Stepwise mutation of a nanobody designed against Arabidopsis PI4KG6

The target was phosphatidylinositol 4-kinase gamma 6 (PI4KG6) from Arabidopsis thaliana, represented by a sequence that may cover a single domain. The site consisted mostly of loops, with a few helix and strand residues. All structures and changes in binding were predicted by computer, and none was measured in the lab.

Target sequence: GVEPIPVNGGLGGAYYFRDEKGQSVAIVKPTDEEPFAPNNPKGFVGKALGQPGLKPSVRVGETGFREVAAYLLDYDHFANVPPTALVKITHSVFNVNDGMDGNKSREKKKLVSSKIASFQKFVPHDFDASDHGTSSFPVASVHRIGILDIRILNTDRHGGNLLVKKLDDGGVGRFGQVELIPIDHGLCLPETLEDPYFEWIHWPQASIPFSEEELDYIQSLDPVKDCEMLRRELPMIREACLRVLVLCTVFLKEAAVFGLCLAEIGEMMTREFRAGEEEPSELEMLCIEAKRLTTEQDVLSP

Starting nanobody (VHH): EVQLVESGGGLVQPGGSLTLSCAASGFTVSDNYLAWYRQAPGKKRELVAGIYSGGSTRYADSVKGRFTISRDNAKNSVYLQMNSLRAEDTAVYYCAVGYSWTSLYYGFDYWGQGTLVTVSS

Residues were numbered sequentially along each chain, not by an antibody scheme. The starting binder used all three complementarity-determining regions (CDRs). In CDR1, the D31 backbone hydrogen-bonded to target R238, while Y33 lay against that arginine and bonded to the backbone of target M236. In CDR2, Y52 rested on target P235 and M236. In CDR3, W101 contacted target E62, F65, L86, I116 and M236 and bonded to the target G61 backbone, while Y99, S100, Y105 and Y106 extended the interface.

The first design combined R58V in CDR2 with G98A and L104F in CDR3, and scored about level with the start. None of these positions made steady contact with the target before or after mutation. Elsewhere, binder Y105 gained a contact with target K88, and binder W101 lost its bond to target G61. The starting sequence remained the current lead.

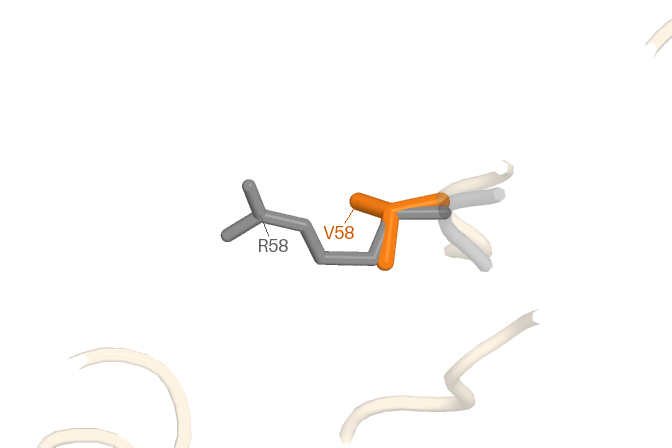
Binder mutation R58V, with the old side chain gray and the new one orange; target residues, blue in close-ups, are too distant to appear here. Each close-up shows one of several predicted models, with close polar atoms joined by dashes; the text follows the consensus of the predictions, so the two can differ.

The CDR2 mutation S53Q scored above the current lead and was kept. Serine had only grazed target M236, I237 and R238, whereas glutamine lay against R238 and hydrogen-bonded to the backbone of target E239. The longer side chain probably helped by bringing an amide within reach of this loop's main chain.

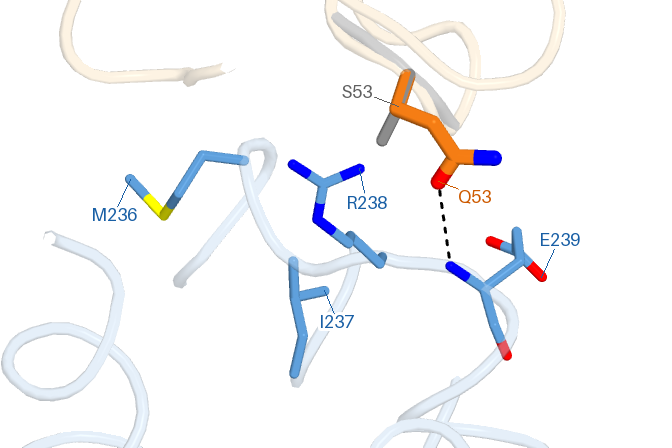
Binder mutation S53Q beside target M236, I237, R238 and E239.

Pairing Y33W in CDR1 with the reversion Q53S gave a design that scored far below the current lead. Tryptophan still contacted target R238 but, lacking the tyrosine hydroxyl, made no bond to the target M236 backbone. Binder S53 gave up the bond to target E239. Because the drop exceeded the earlier gain from S53Q, Y33W probably carried a cost of its own.

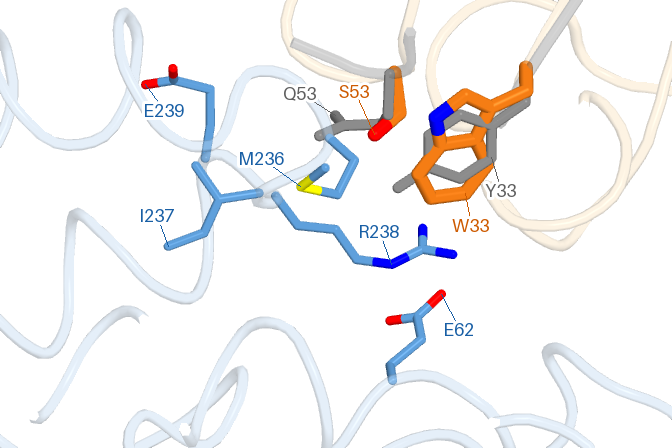
Binder mutations Y33W and Q53S with target E62 and M236 through E239.

With S100T in CDR3, the binder scored below the current lead. Threonine kept serine's contact with target L49, added target G50 and E62, and hydrogen-bonded to the latter. However, binder Y33 lost its hold on target M236 and R238, and binder Q53 lost its bond to target E239. The extra methyl group may have shifted the binder, trading valuable interactions for local ones.

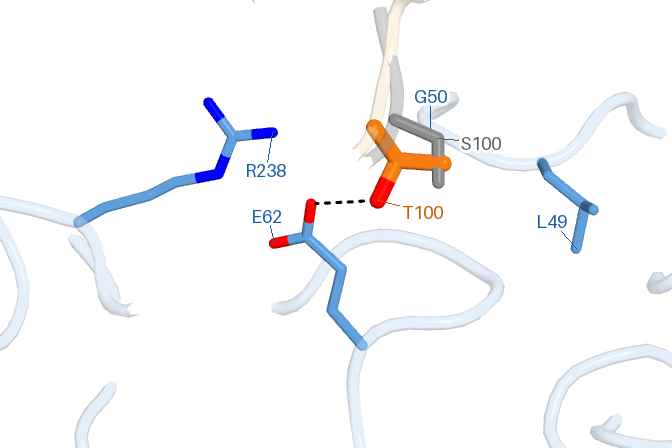
Binder mutation S100T among target L49, G50, E62 and R238.

The next design carried Y33N in CDR1 with Y99L and W101A in CDR3, and scored far below the current lead. The binder could no longer be placed reliably on the target. It had lost three aromatic residues: both tyrosines had engaged target R238, and the tryptophan had covered a largely hydrophobic patch. Smaller side chains probably could not fill their places, although the individual effects were not separated.

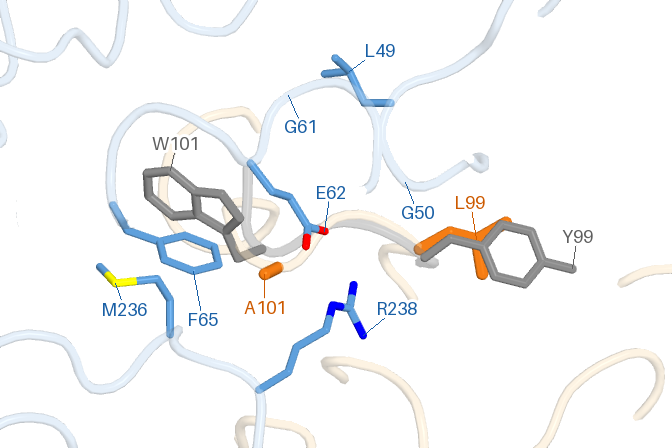
Binder mutations W101A and Y99L with target L49, G50, G61, E62, F65, M236 and R238.

A design joining Q53S to the CDR3 mutations V97T and L104F scored far below the current lead. Its position on the target was uncertain. The reversion removed the glutamine that had engaged target R238 and E239, but binder V97 and L104 had made no lasting contacts, so the contacts did not explain the size of the drop.

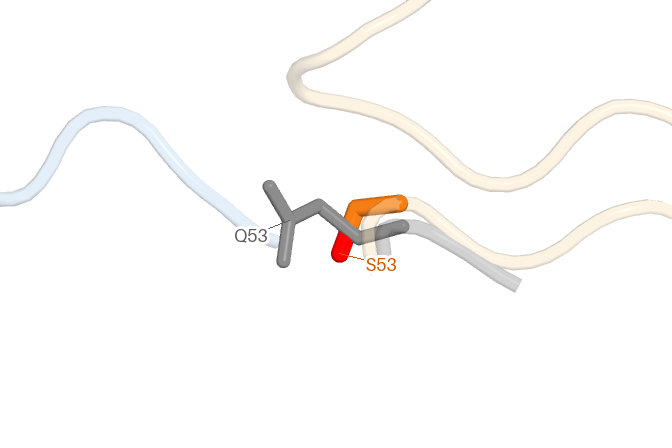
Binder mutation Q53S, with the earlier binder overlaid on the new pose and no target residue in range.

The combination of Q53S with V97A, G98S and L104F in CDR3 scored slightly above the current lead and replaced it. Binder S53 again only brushed the target, and the three CDR3 positions made no steady contact, but binder Y33 gained packing against target M236. This design differed from the preceding one only at positions 97 and 98, suggesting that these residues acted indirectly, perhaps by shaping the base of CDR3. No single mutation could be credited.

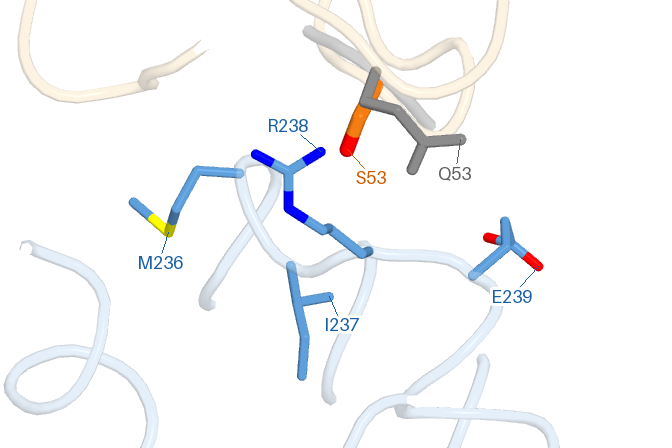
Binder mutation Q53S next to target M236, I237, R238 and E239.

On this background, S98T in CDR3 scored far below the current lead. Serine had made no persistent target contact, yet threonine left the complex without a dependable arrangement. Since glycine, alanine and serine had all been accommodated here, the branched side chain may have crowded the base of the loop.

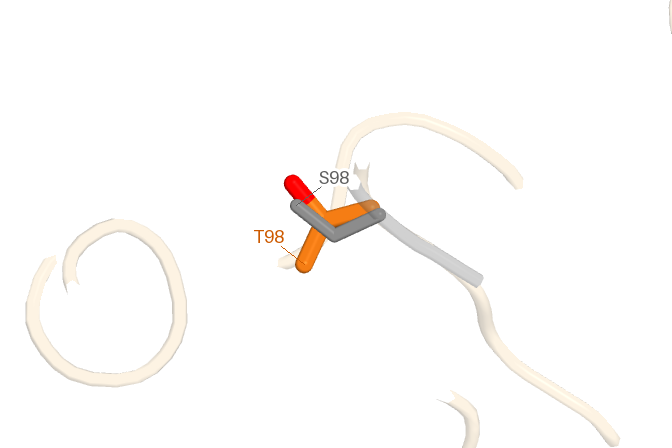
Binder mutation S98T, with the earlier binder superimposed on the new pose and no target residue nearby.

Together, D31E in CDR1 and S98A in CDR3 scored on a par with the current lead and were not retained. Binder residue 31 still bonded to target R238 through its backbone, which either acidic residue could supply, and residue 98 had no steady contact. Binder N32 gained hydrogen bonds to target R59 and R238, and packing against target T31 passed from binder W101 to T102.

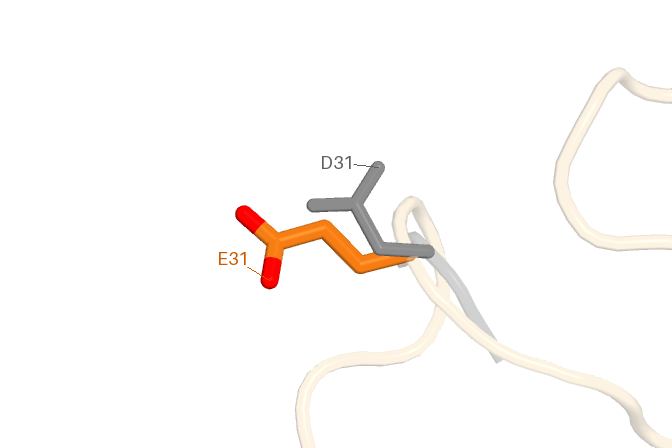
Binder mutation D31E, with no target residue close enough to be drawn.

Combining S56T in CDR2 with S98A produced a design that scored about the same as the current lead, which stayed in place. Threonine rested on target P235 as serine had, so its methyl group apparently added little. Binder framework residue K44 gained a salt bridge to target E107, while binder Y99 lost contact with target G50.

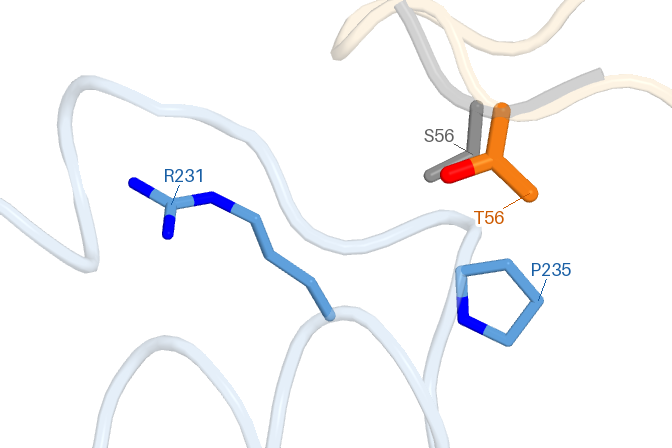
Binder mutation S56T near target R231 and P235.

The CDR3 pair S98A and T102V scored level with the current lead and was set aside. Threonine had skimmed target T31, L49 and G61, whereas the nonpolar valine settled against target T31, L49 and I116. Binder S100 also gained a bond to target E62. Losses may have offset these gains, as binder Y99, S100 and W101 stopped packing against target G50, L49 and T31, respectively.

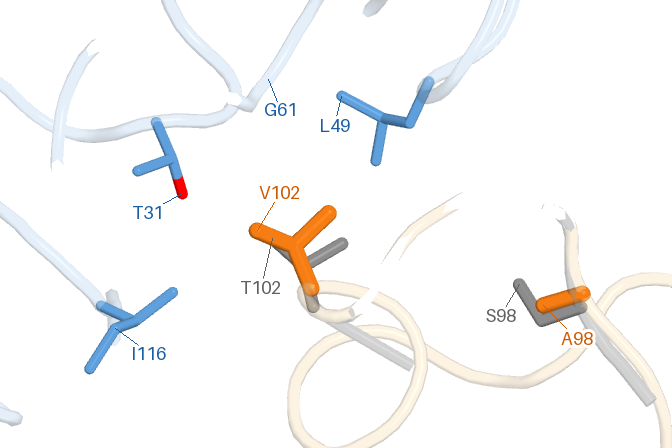
Binder mutations T102V and S98A with target T31, L49, G61 and I116.

Introducing T28E in CDR1 gave a design that scored slightly above the current lead and took its place. The mutation added a negative charge, but neither residue touched the target consistently, and the contacts did not account for the small gain.

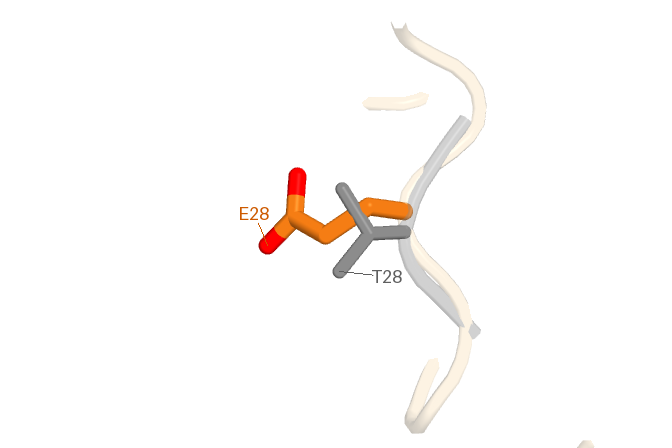
Binder mutation T28E, with no target residue within drawing distance.

A design with G54H in CDR2 and F108W in CDR3 scored about even with the current lead and was not carried forward. Where glycine had made little contact, histidine lay against target R231, P235 and E239 and bonded to the backbones of the first two. Binder residue 108 made no steady contact. Binder D31 gained contacts with target R238 and E239, but the backbone bonds from binder D31 and Y99 to R238 disappeared, as did the packing of binder W101 against target E62. These changes appeared to cancel.

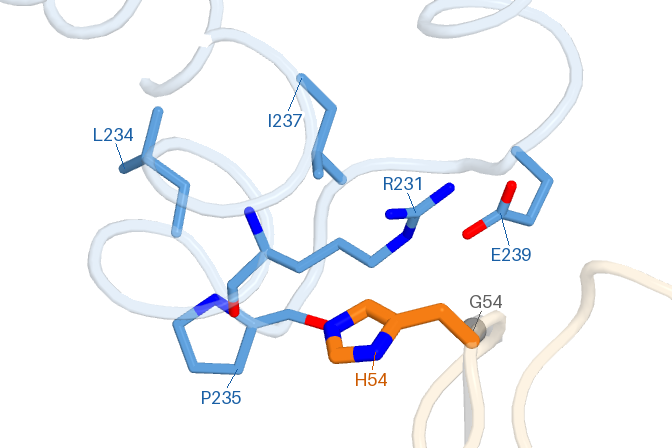
Binder mutation G54H among target R231, L234, P235, I237 and E239.

With D31W and Y33W in CDR1 and Y52M in CDR2, the binder scored far below the current lead. No trustworthy pose emerged. The original residues had together held target P235, M236 and R238, so adding two bulky rings and removing both tyrosines plausibly spoiled the fit to that loop, though the loss could not be assigned to one mutation.

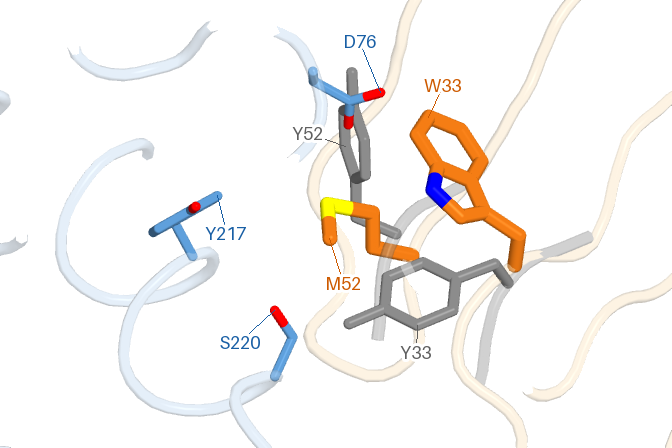
Binder mutations Y33W and Y52M, with the earlier binder overlaid on the new pose near target D76, Y217 and S220.

The best design overall carried T28E, V97A, G98S and L104F, with position 53 back to serine. It scored far above the start, and its interface was predicted with confidence. None of the four mutated residues made steady target contact, so the predicted gain in binding was probably indirect. In this complex, binder S53 hydrogen-bonded to the backbones of target M236 and I237.

Final nanobody: EVQLVESGGGLVQPGGSLTLSCAASGFEVSDNYLAWYRQAPGKKRELVAGIYSGGSTRYADSVKGRFTISRDNAKNSVYLQMNSLRAEDTAVYYCAASYSWTSFYYGFDYWGQGTLVTVSS

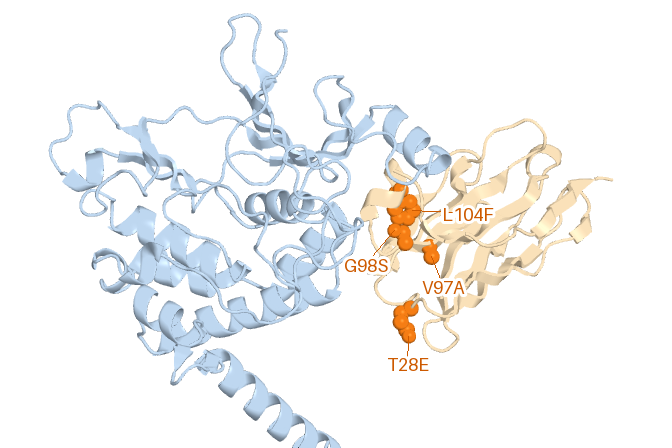
The final complex, with the target pale blue, the binder pale orange and the side chains that differ from the start as orange spheres.

Overall, the predictions favored a binder that held the target loop from P235 to R238 with tyrosines at 33 and 52, backbone hydrogen bonds from 31 and 99, and a polar serine or glutamine at 53. In CDR3, the favored designs placed the large W101 ring against target F65, L86, I116 and M236. They also kept Y105 against target I116 and Y106 bonded to target T31 and I116, although neither tyrosine was varied. Small residues suited the loop base, with alanine at 97 and serine or alanine at 98. The predictions disfavored threonine at binder positions 98 and 100, as well as combinations containing V97T or Y33W or stripping out the interface aromatics. Added contacts brought no predicted benefit when established ones were lost in exchange.